Optimizing a minibinder against an NADP(+)-dependent hydrogenase

The target in these notes was hydrogen dehydrogenase (NADP(+)) from Erysipelotrichaceae, possibly only one domain of it. The site poses a mixed chemical problem. Aromatic and other nonpolar side chains offer surface to cover, but lysines lie among them, and the loops expose backbone groups that can hydrogen-bond. A binder has to bury the greasy parts without leaving polar groups unsatisfied or placing like charges together. Structures and binding effects alike were computed, not measured, so even the plausible ones remain predictions.

Target sequence: MRDGESDYRVIVGMATCGIAAGARPVLNALVNEAAQGGYSCIIAQTGCIGMCTLEPIVEVFDKDGAKTTYVLVTAEKAIEIMREHVANGKIVEKYTIGTVKKQGDIKWKDYMH

The starting binder was an 87-residue, three-helix minibinder.

Starting binder sequence: SLADALIIETMQRTVKGIQMSLAVIEKGMLKMTVAELKRDARRHARHLARELFAENGLSSRRALRIMDRMVDRFFRDNYDEIASRIN

Co-folded model of the target and the binder:
Amino acid sequence: MRDGESDYRVIVGMATCGIAAGARPVLNALVNEAAQGGYSCIIAQTGCIGMCTLEPIVEVFDKDGAKTTYVLVTAEKAIEIMREHVANGKIVEKYTIGTVKKQGDIKWKDYMH
Amino acid sequence: SLADALIIETMQRTVKGIQMSLAVIEKGMLKMTVAELKRDARRHARHLARELFAENGLSSRRALRIMDRMVDRFFRDNYDEIASRIN
């Protein structure tokens, strides 16, 4: 592990749907790649991030708080994401729906009435 | 009430999930019909409600029925936009 701090955070959705879709091999691949490469980043898991059909879902947060959401991630894609995005700052565009700096306002109506 | 707040949060997170799915479909990464997306959204909303209510020590039974109705209403109210983005 590199000394001190990691500015990158990598979050894997580990809800029931994500686990069934293969989120554990993804998490393992992320952890193993970070260890092999000596990456200074935080790898964590959380509950539901999105829809079951999109899982496994991996969120990468950079130093500026920008969130990139990767969907349908396999263990192999997870390794590529670590090498390109976390290690080199290069978003893997073909696996992501995009990057946001801040969760924007959702324009869909509040459906509690 | 806490239950009402959790229902609102559940629906807000469900809408975010629907928007995420639409973005994936528009990018060509996944293909779904409107009916398939709605079914997925209902399943997701129920799952989120169960998690949030359990975390707060509450029964989710009433909330699940409410979530079904709210998802149905969302798809009814936004059908043309959703269908347009899928097709």

In the starting model, helix 1 of the binder ran along much of the site. Its D4, I7 and I8 lay against target M112, while its M20 and V24 covered target L54 and I97. The side chain of binder K27 hydrogen-bonded to the backbone of target E93 and T96. On helix 2, binder D40, H44 and L48 faced the target loop around C48 and M51. On helix 3, binder M70, R73 and D77 met target Y111, and F74 met target W108. In what follows, L48V means that L at binder position 48 became V, and each mutant is compared with the template, the best design up to that point.

The first mutant carried L48V, on helix 2. Predicted binding was unchanged, and the template stayed as it was. Both the old leucine and the new valine packed against target C48. The side-chain hydrogen bond from binder R13 to the backbone of C48 disappeared from the model, without visible cost. Valine is only slightly smaller than leucine, which may be why the swap was tolerated.

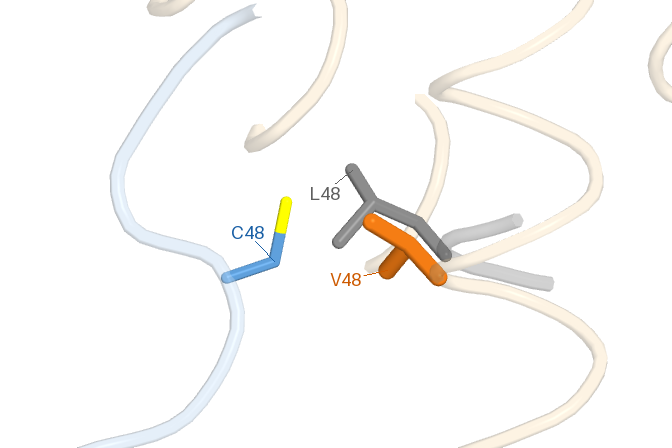
Close-up of L48V near target C48, with the old side chain in gray, the new one in orange and the target's residue in blue. Only one of the repeated predictions is pictured each time, with dashes for its possible hydrogen bonds; the text goes by what most predictions agree on, which may be fewer bonds.

The next mutant combined M11N/K16M on helix 1, A41P on helix 2 and F74W on helix 3. It was predicted to weaken binding greatly, and the template was kept. F74 had packed on target W108, A41 had only grazed target M51, and M11 and K16 had no lasting contact. The mutant's own placement was too uncertain to read new contacts from. Proline tends to disrupt helices, so A41P may have contributed, but four mutations came together and none can be singled out.

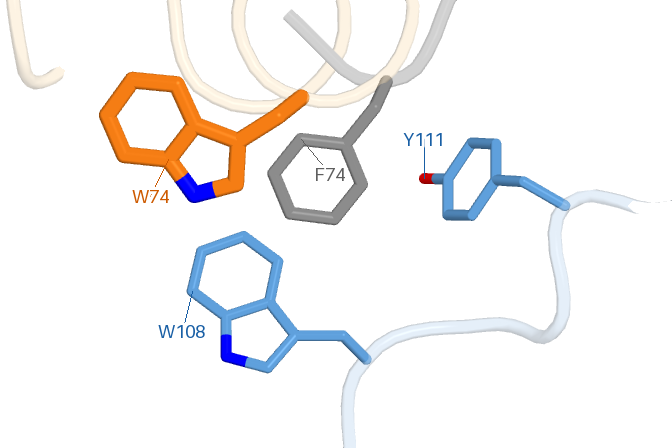
Close-up of F74W, with the mutant laid onto the earlier design's pose, near target W108 and Y111.

K16R, A41E, D77V and R85Q were then tested together, one on helix 1, one on helix 2 and two on helix 3. Predicted affinity fell sharply, so the template did not change. Of the four original residues, only D77 had a firm contact, against target Y111. Again the model gave no dependable placement, so the contacts do not explain the loss or divide it among the mutations.

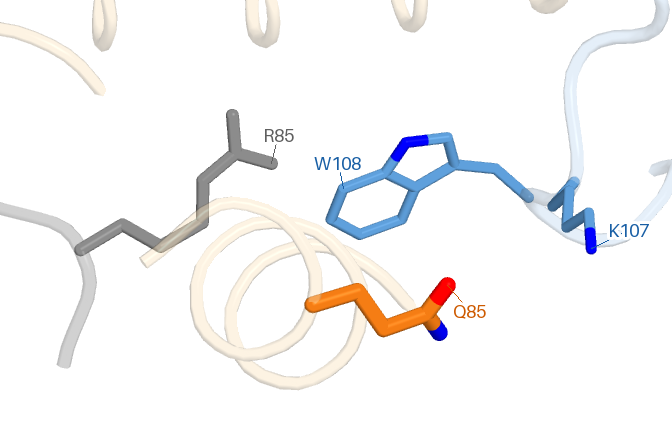
Close-up of R85Q, with the mutant laid onto the earlier design's pose, near target K107 and W108.

M11L, on helix 1, was made alone. Predicted binding was unchanged and the template remained. M11 had made no steady contact, and L11 only brushed target W108. Binder D4 and I7 lost their packing on target M112, and binder K16 came near target K67, which carries the same charge. Leucine and methionine are both nonpolar and similar in size, which fits the small effect.

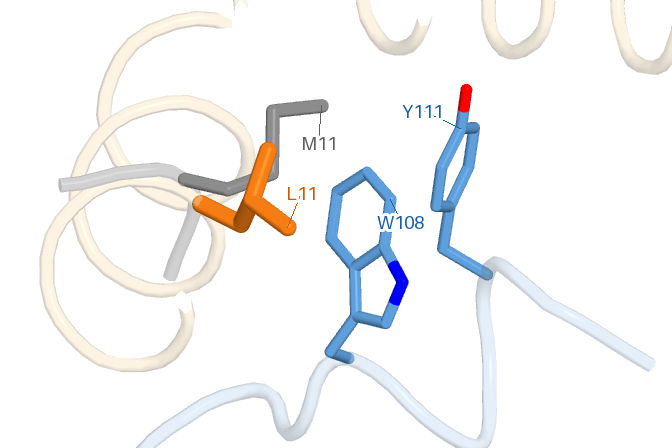
Close-up of M11L near target W108 and Y111.

The following mutant paired S21T on helix 1 with R73Y on helix 3. It was predicted to strengthen binding, and it became the new template. S21 had barely reached target M51 and L54, whereas T21 packed on L54. Y73 kept the packing of R73 on target Y111 and added a side-chain hydrogen bond to the backbone of target H113. Binder D40 lost its contacts with target M51 and T53. An aromatic side chain with a hydroxyl suits a site offering both a ring and a backbone partner, but the two mutations were not separated.

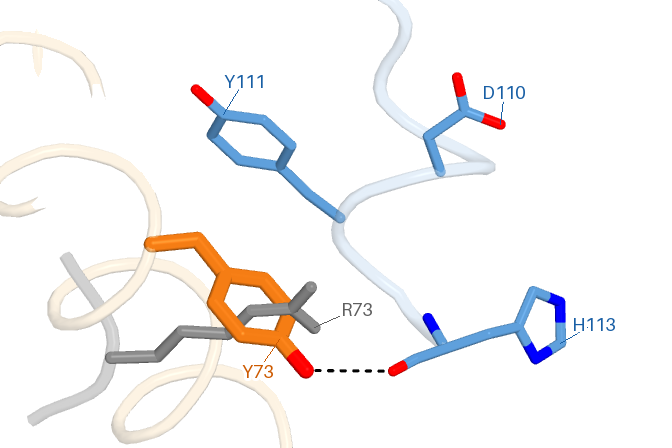
Close-up of R73Y near target D110, Y111 and H113.

D4H on helix 1 was next joined to D77I on helix 3. The pair was computed to be unfavorable, and the template was retained. H4 lost the contact that D4 had made with target M112. D77 had hydrogen-bonded to target Y111, while I77 packed on target K109 and Y111 instead. The whole pose also shifted. Isoleucine's side chain cannot hydrogen-bond, so the lost bond may have mattered, though D4H remains an equal suspect.

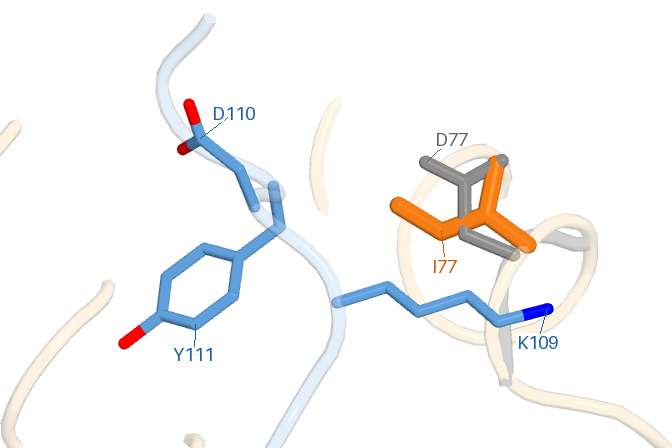
Close-up of D77I, with the old binder laid onto the new pose, near target K109, D110 and Y111.

Another mutant brought together A23L on helix 1 and L37F/H44F/L48V on helix 2. Predicted binding was greatly reduced, and the template stood. The new side chains did find partners: L23 packed on target I97, F37 on target M51, and F44 on target C48, G50 and M51. Yet the pose shifted, and binder D4 and I7 left target M112. The added bulk may have pushed the helices out of place. L48V had been neutral alone in the starting design, so the other three draw more suspicion.

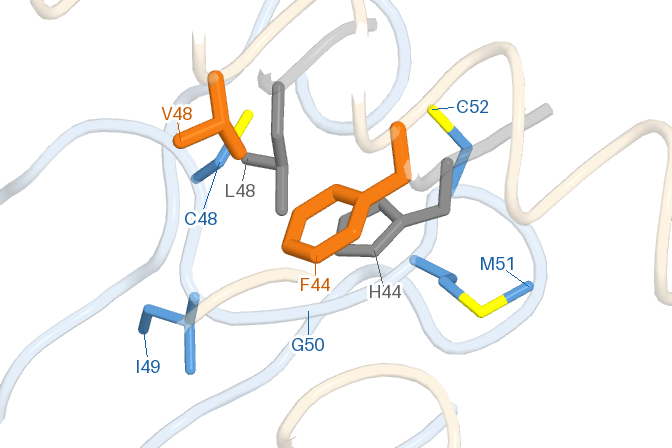
Close-up of H44F and L48V near target C48, I49, G50, M51 and C52.

I8V trimmed a helix 1 side chain. Predicted binding was unchanged, and the template was not replaced. I8 had packed on target W108 and M112, and V8 kept only W108. Binder Q12 also lost its packing on W108. Valine is a little smaller than isoleucine but still nonpolar, which may explain why so little was lost.

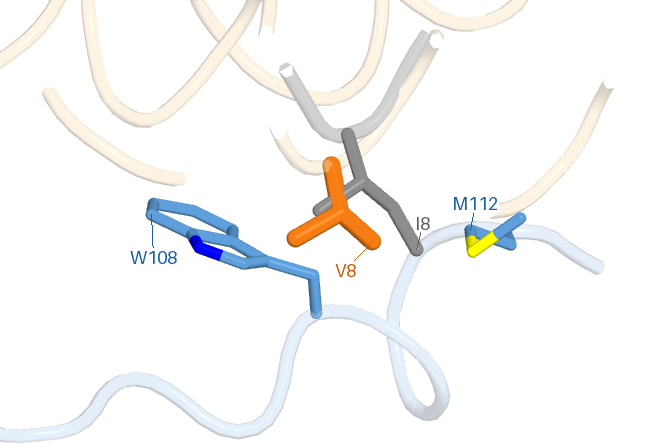
Close-up of I8V near target W108 and M112.

F74Y, on helix 3, was likewise made alone. Predicted affinity rose, and the mutant became the template. F74 had packed on target Q103, I106 and Y111. Y74 stayed against Q103 and I106 and gained a hydrogen bond to Q103, though its packing on Y111 went. Tyrosine keeps the ring and adds a polar hydroxyl, a likely reason for the gain beside a glutamine.

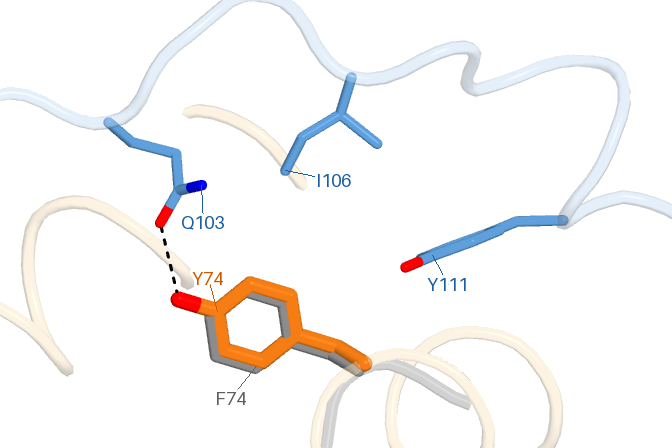
Close-up of F74Y near target Q103, I106 and Y111.

D40E on helix 2 and M70F on helix 3 came as a pair. Predicted binding held level, so the template was left in place. E40, like D40, only skimmed target M51 and T53. M70 had packed on target W108, Y111 and M112, and F70 kept the two aromatic partners but not M112. Since F70 is nonpolar and aromatic, it could plausibly replace methionine beside those rings.

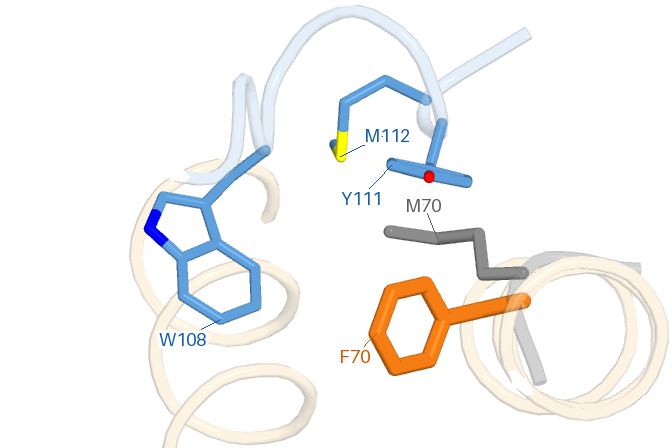
Close-up of M70F near target W108, Y111 and M112.

V15T/Q19D changed two positions on helix 1. The pair was predicted to weaken binding greatly, and the template was kept. T15 gained a hydrogen bond to target Q103 and still packed on target W108. D19, however, lost the bond that Q19 had made to Q103 and merely brushed target V100, K102 and Q103. Aspartate is shorter than glutamine, which may have limited its reach, but the double mutant does not isolate that effect.

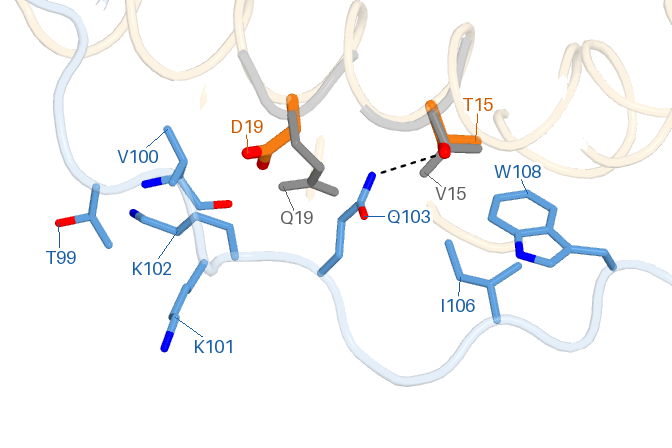
Close-up of V15T and Q19D near target T99, V100, K101, K102, Q103, I106 and W108.

One mutant carried A23Y on helix 1, L37A/E51Q on helix 2 and I66L on helix 3. Predicted affinity fell steeply, leaving the template unchanged. A23 had packed on target V100 and I66 on target M112, while L37 had only touched target M51. No reliable placement emerged for the mutant. Tyrosine is far larger than alanine and may not have fitted at 23, but the other three mutations could also have contributed.

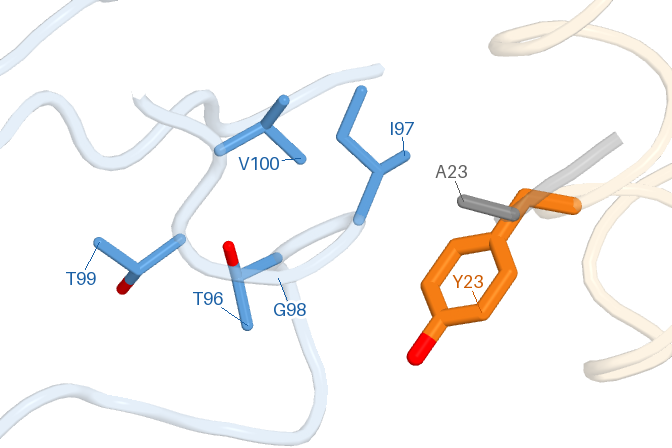
Close-up of A23Y near target T96, I97, G98, T99 and V100.

E51A on helix 2 was combined with Y74F on helix 3. The result was computed to be strongly unfavorable, and the template was retained. E51 had just reached target T16, and A51 touched nothing steadily. F74 lost the hydrogen bond to target Q103 and only grazed Q103, I106 and Y111. Removing the hydroxyl would remove that bond, in line with the earlier gain from F74Y, though E51A may share the blame.

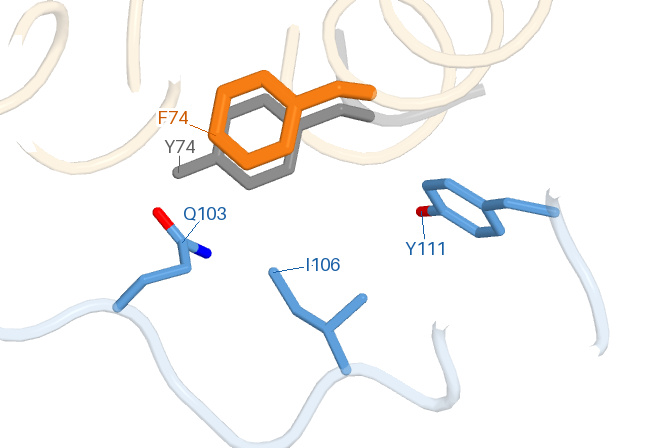
Close-up of Y74F near target Q103, I106 and Y111.

V15Q/A23F on helix 1, D40V on helix 2 and R69W on helix 3 formed another set. Predicted binding was greatly reduced, and the template stayed. Q15 lost the packing of V15 on target Q103 and W108. W69 lost the side-chain hydrogen bonds of R69 to the backbone of target M112 and H113. F23 did pack on target I97, and V40 on target M51 and T53. Tryptophan lacks arginine's charge and has fewer polar groups, so it is a poor stand-in, but the loss cannot be divided among the four.

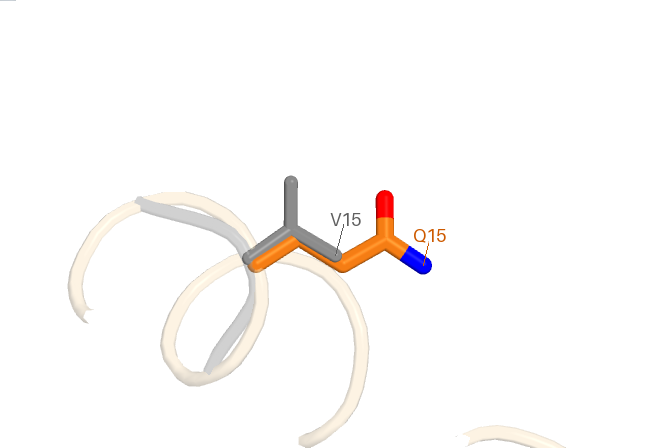
Close-up of V15Q, with the old binder laid onto the new pose and no target residue close enough to be drawn.

A further mutant joined Q12R/G17Q/Q19E on helix 1 to E81W on helix 3. It was predicted to weaken binding greatly, and the template was not replaced. Q12 had packed on target W108 and Q19 had hydrogen-bonded to target Q103, while G17 and E81 had slight contacts with target M51 and K101. The model offered no trustworthy placement, so the contacts do not say which change did the damage.

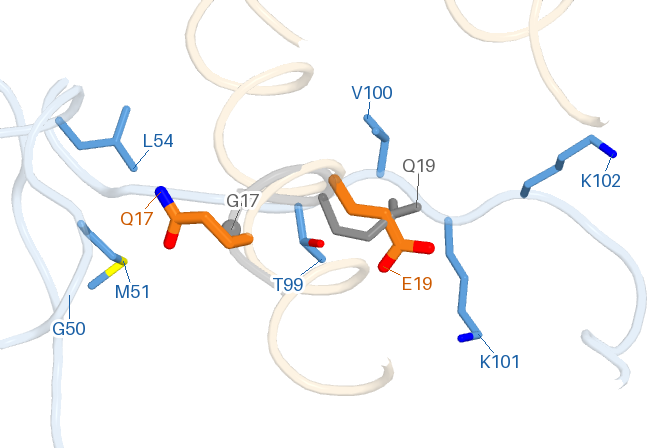
Close-up of Q19E and G17Q near target G50, M51, L54, T99, V100, K101 and K102.

D4E on helix 1 was tested with M70E/Y73W/Y74F on helix 3. Predicted affinity dropped by a large margin, so the template held. E4 lost target M112, and E70 kept M112 but lost target W108 and Y111. W73 only grazed Y111, and F74 gave up its hydrogen bond to target Q103 while packing on target I106 and W108. A charged glutamate is a poor match for aromatic rings, one likely contributor among four.

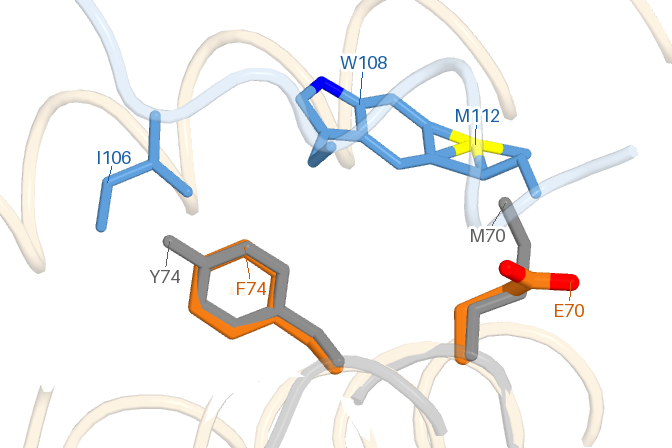
Close-up of Y74F and M70E, with the old binder laid onto the new pose, near target I106, W108 and M112.

G17S on helix 1, A41S on helix 2 and M70F/D80E on helix 3 were made together. Predicted binding was improved, and this mutant became the template. G17 had only touched target M51, while S17 packed on it, joined by binder I18 and L37. S41 still just grazed M51, F70 kept target W108 and Y111, and position 80 had no steady contact before or after. The fuller cover over M51 may have helped, but no single mutation can claim the gain.

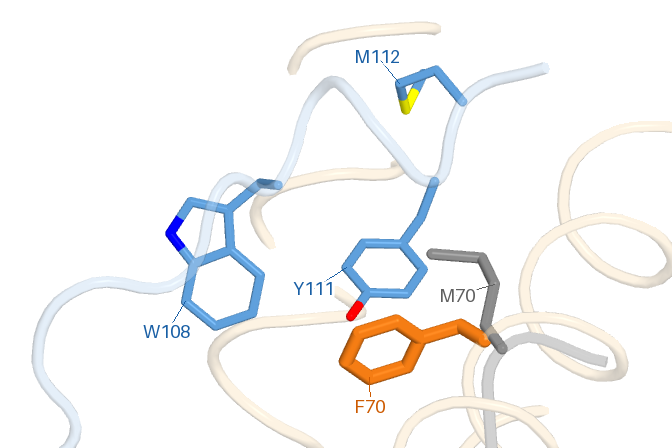
Close-up of M70F near target W108, Y111 and M112.

Q19L on helix 1, H44N on helix 2 and F70M/Y73F on helix 3 followed. Predicted binding was greatly reduced, and the template remained. L19 moved from target K101 to Q103. N44 formed a side-chain hydrogen bond to the backbone of target G50 but lost the packing of H44 on target M51. M70 lost target W108, and F73 still packed on target Y111. Less nonpolar cover over M51 and W108 is a possible reason, shared among the mutations.

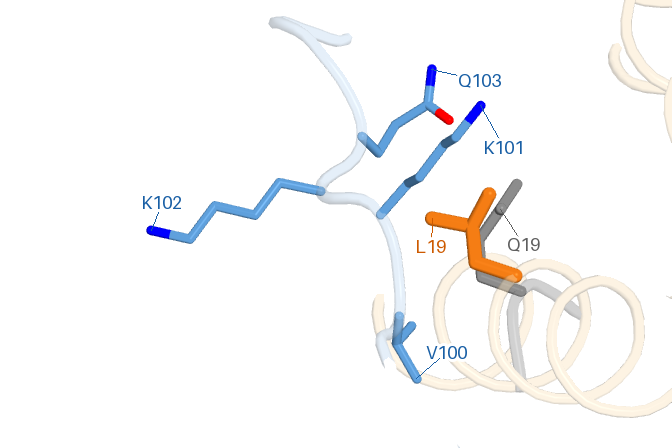
Close-up of Q19L near target V100, K101, K102 and Q103.

The next set held Q12N on helix 1, L30V in a loop, L48I on helix 2 and R85K on helix 3. It was computed to be strongly unfavorable, and the template was kept. N12 still packed on target W108. V30 only skimmed target T53, where L30 had packed, and I48 lost target C48. K85 no longer sat near the like-charged target K101. Valine's smaller size may have cost contact at 30, but the set does not isolate it.

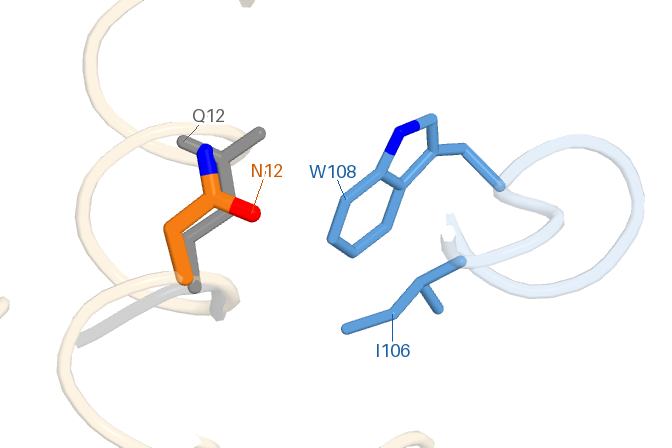
Close-up of Q12N near target I106 and W108.

The best design was therefore the template carrying S21T/R73Y, F74Y and G17S/A41S/M70F/D80E. Its predicted affinity was far above that of the starting binder.

Final binder sequence: SLADALIIETMQRTVKSIQMTLAVIEKGMLKMTVAELKRDSRRHARHLARELFAENGLSSRRALRIMDRFVDYYFRDNYEEIASRIN

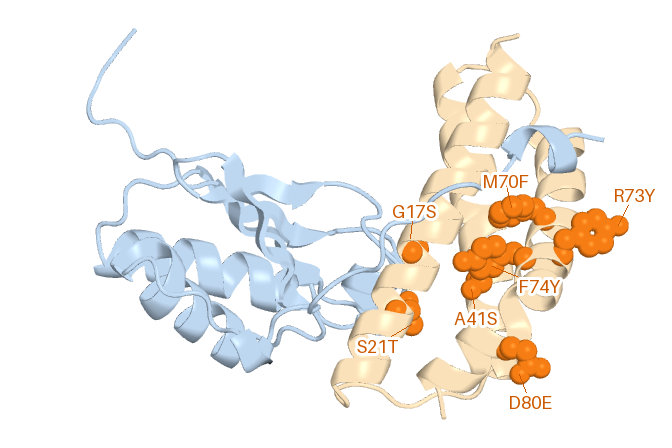
The whole final complex, with the target in pale blue, the binder in pale orange and the side chains that differ from the start as orange spheres.

In the final model, nonpolar side chains on helix 1 carried much of the interface. The predictions favor keeping binder I7, I8 and M11 near target M112, W108 and Y111, and M20 and V24 over L54 and I97. Small nonpolar swaps at 8 and 11 were neutral. V15 is best left nonpolar, and A23 small, since every polar swap at 15 and every larger side chain at 23 appeared in a much weaker mutant, though always with other mutations.

Helix 3 should present aromatic rings to target W108 and Y111. F70 fits this role, and Y73 adds a hydrogen bond to the H113 backbone. Tyrosine at 74 has the clearest support because F74Y was tested alone, although its bond to Q103 is not among the final contacts. Polar partners deserve equal care: K27 for the backbone of E93 and T96, R69 for that of H113, D77 for Y111, and E81 for a salt bridge with K101. Q19 is also best kept, since D, E and L there all came in much weaker mutants.

Over target M51, the predictions favor S17, I18, L37 and H44 together, with L48 beside C48. What to avoid is a charge against the aromatic patch, a large side chain at 23, or the loss of a polar group that already has a partner. Most of these warnings come from combined mutations, so they are best taken as guidance for single-mutation tests.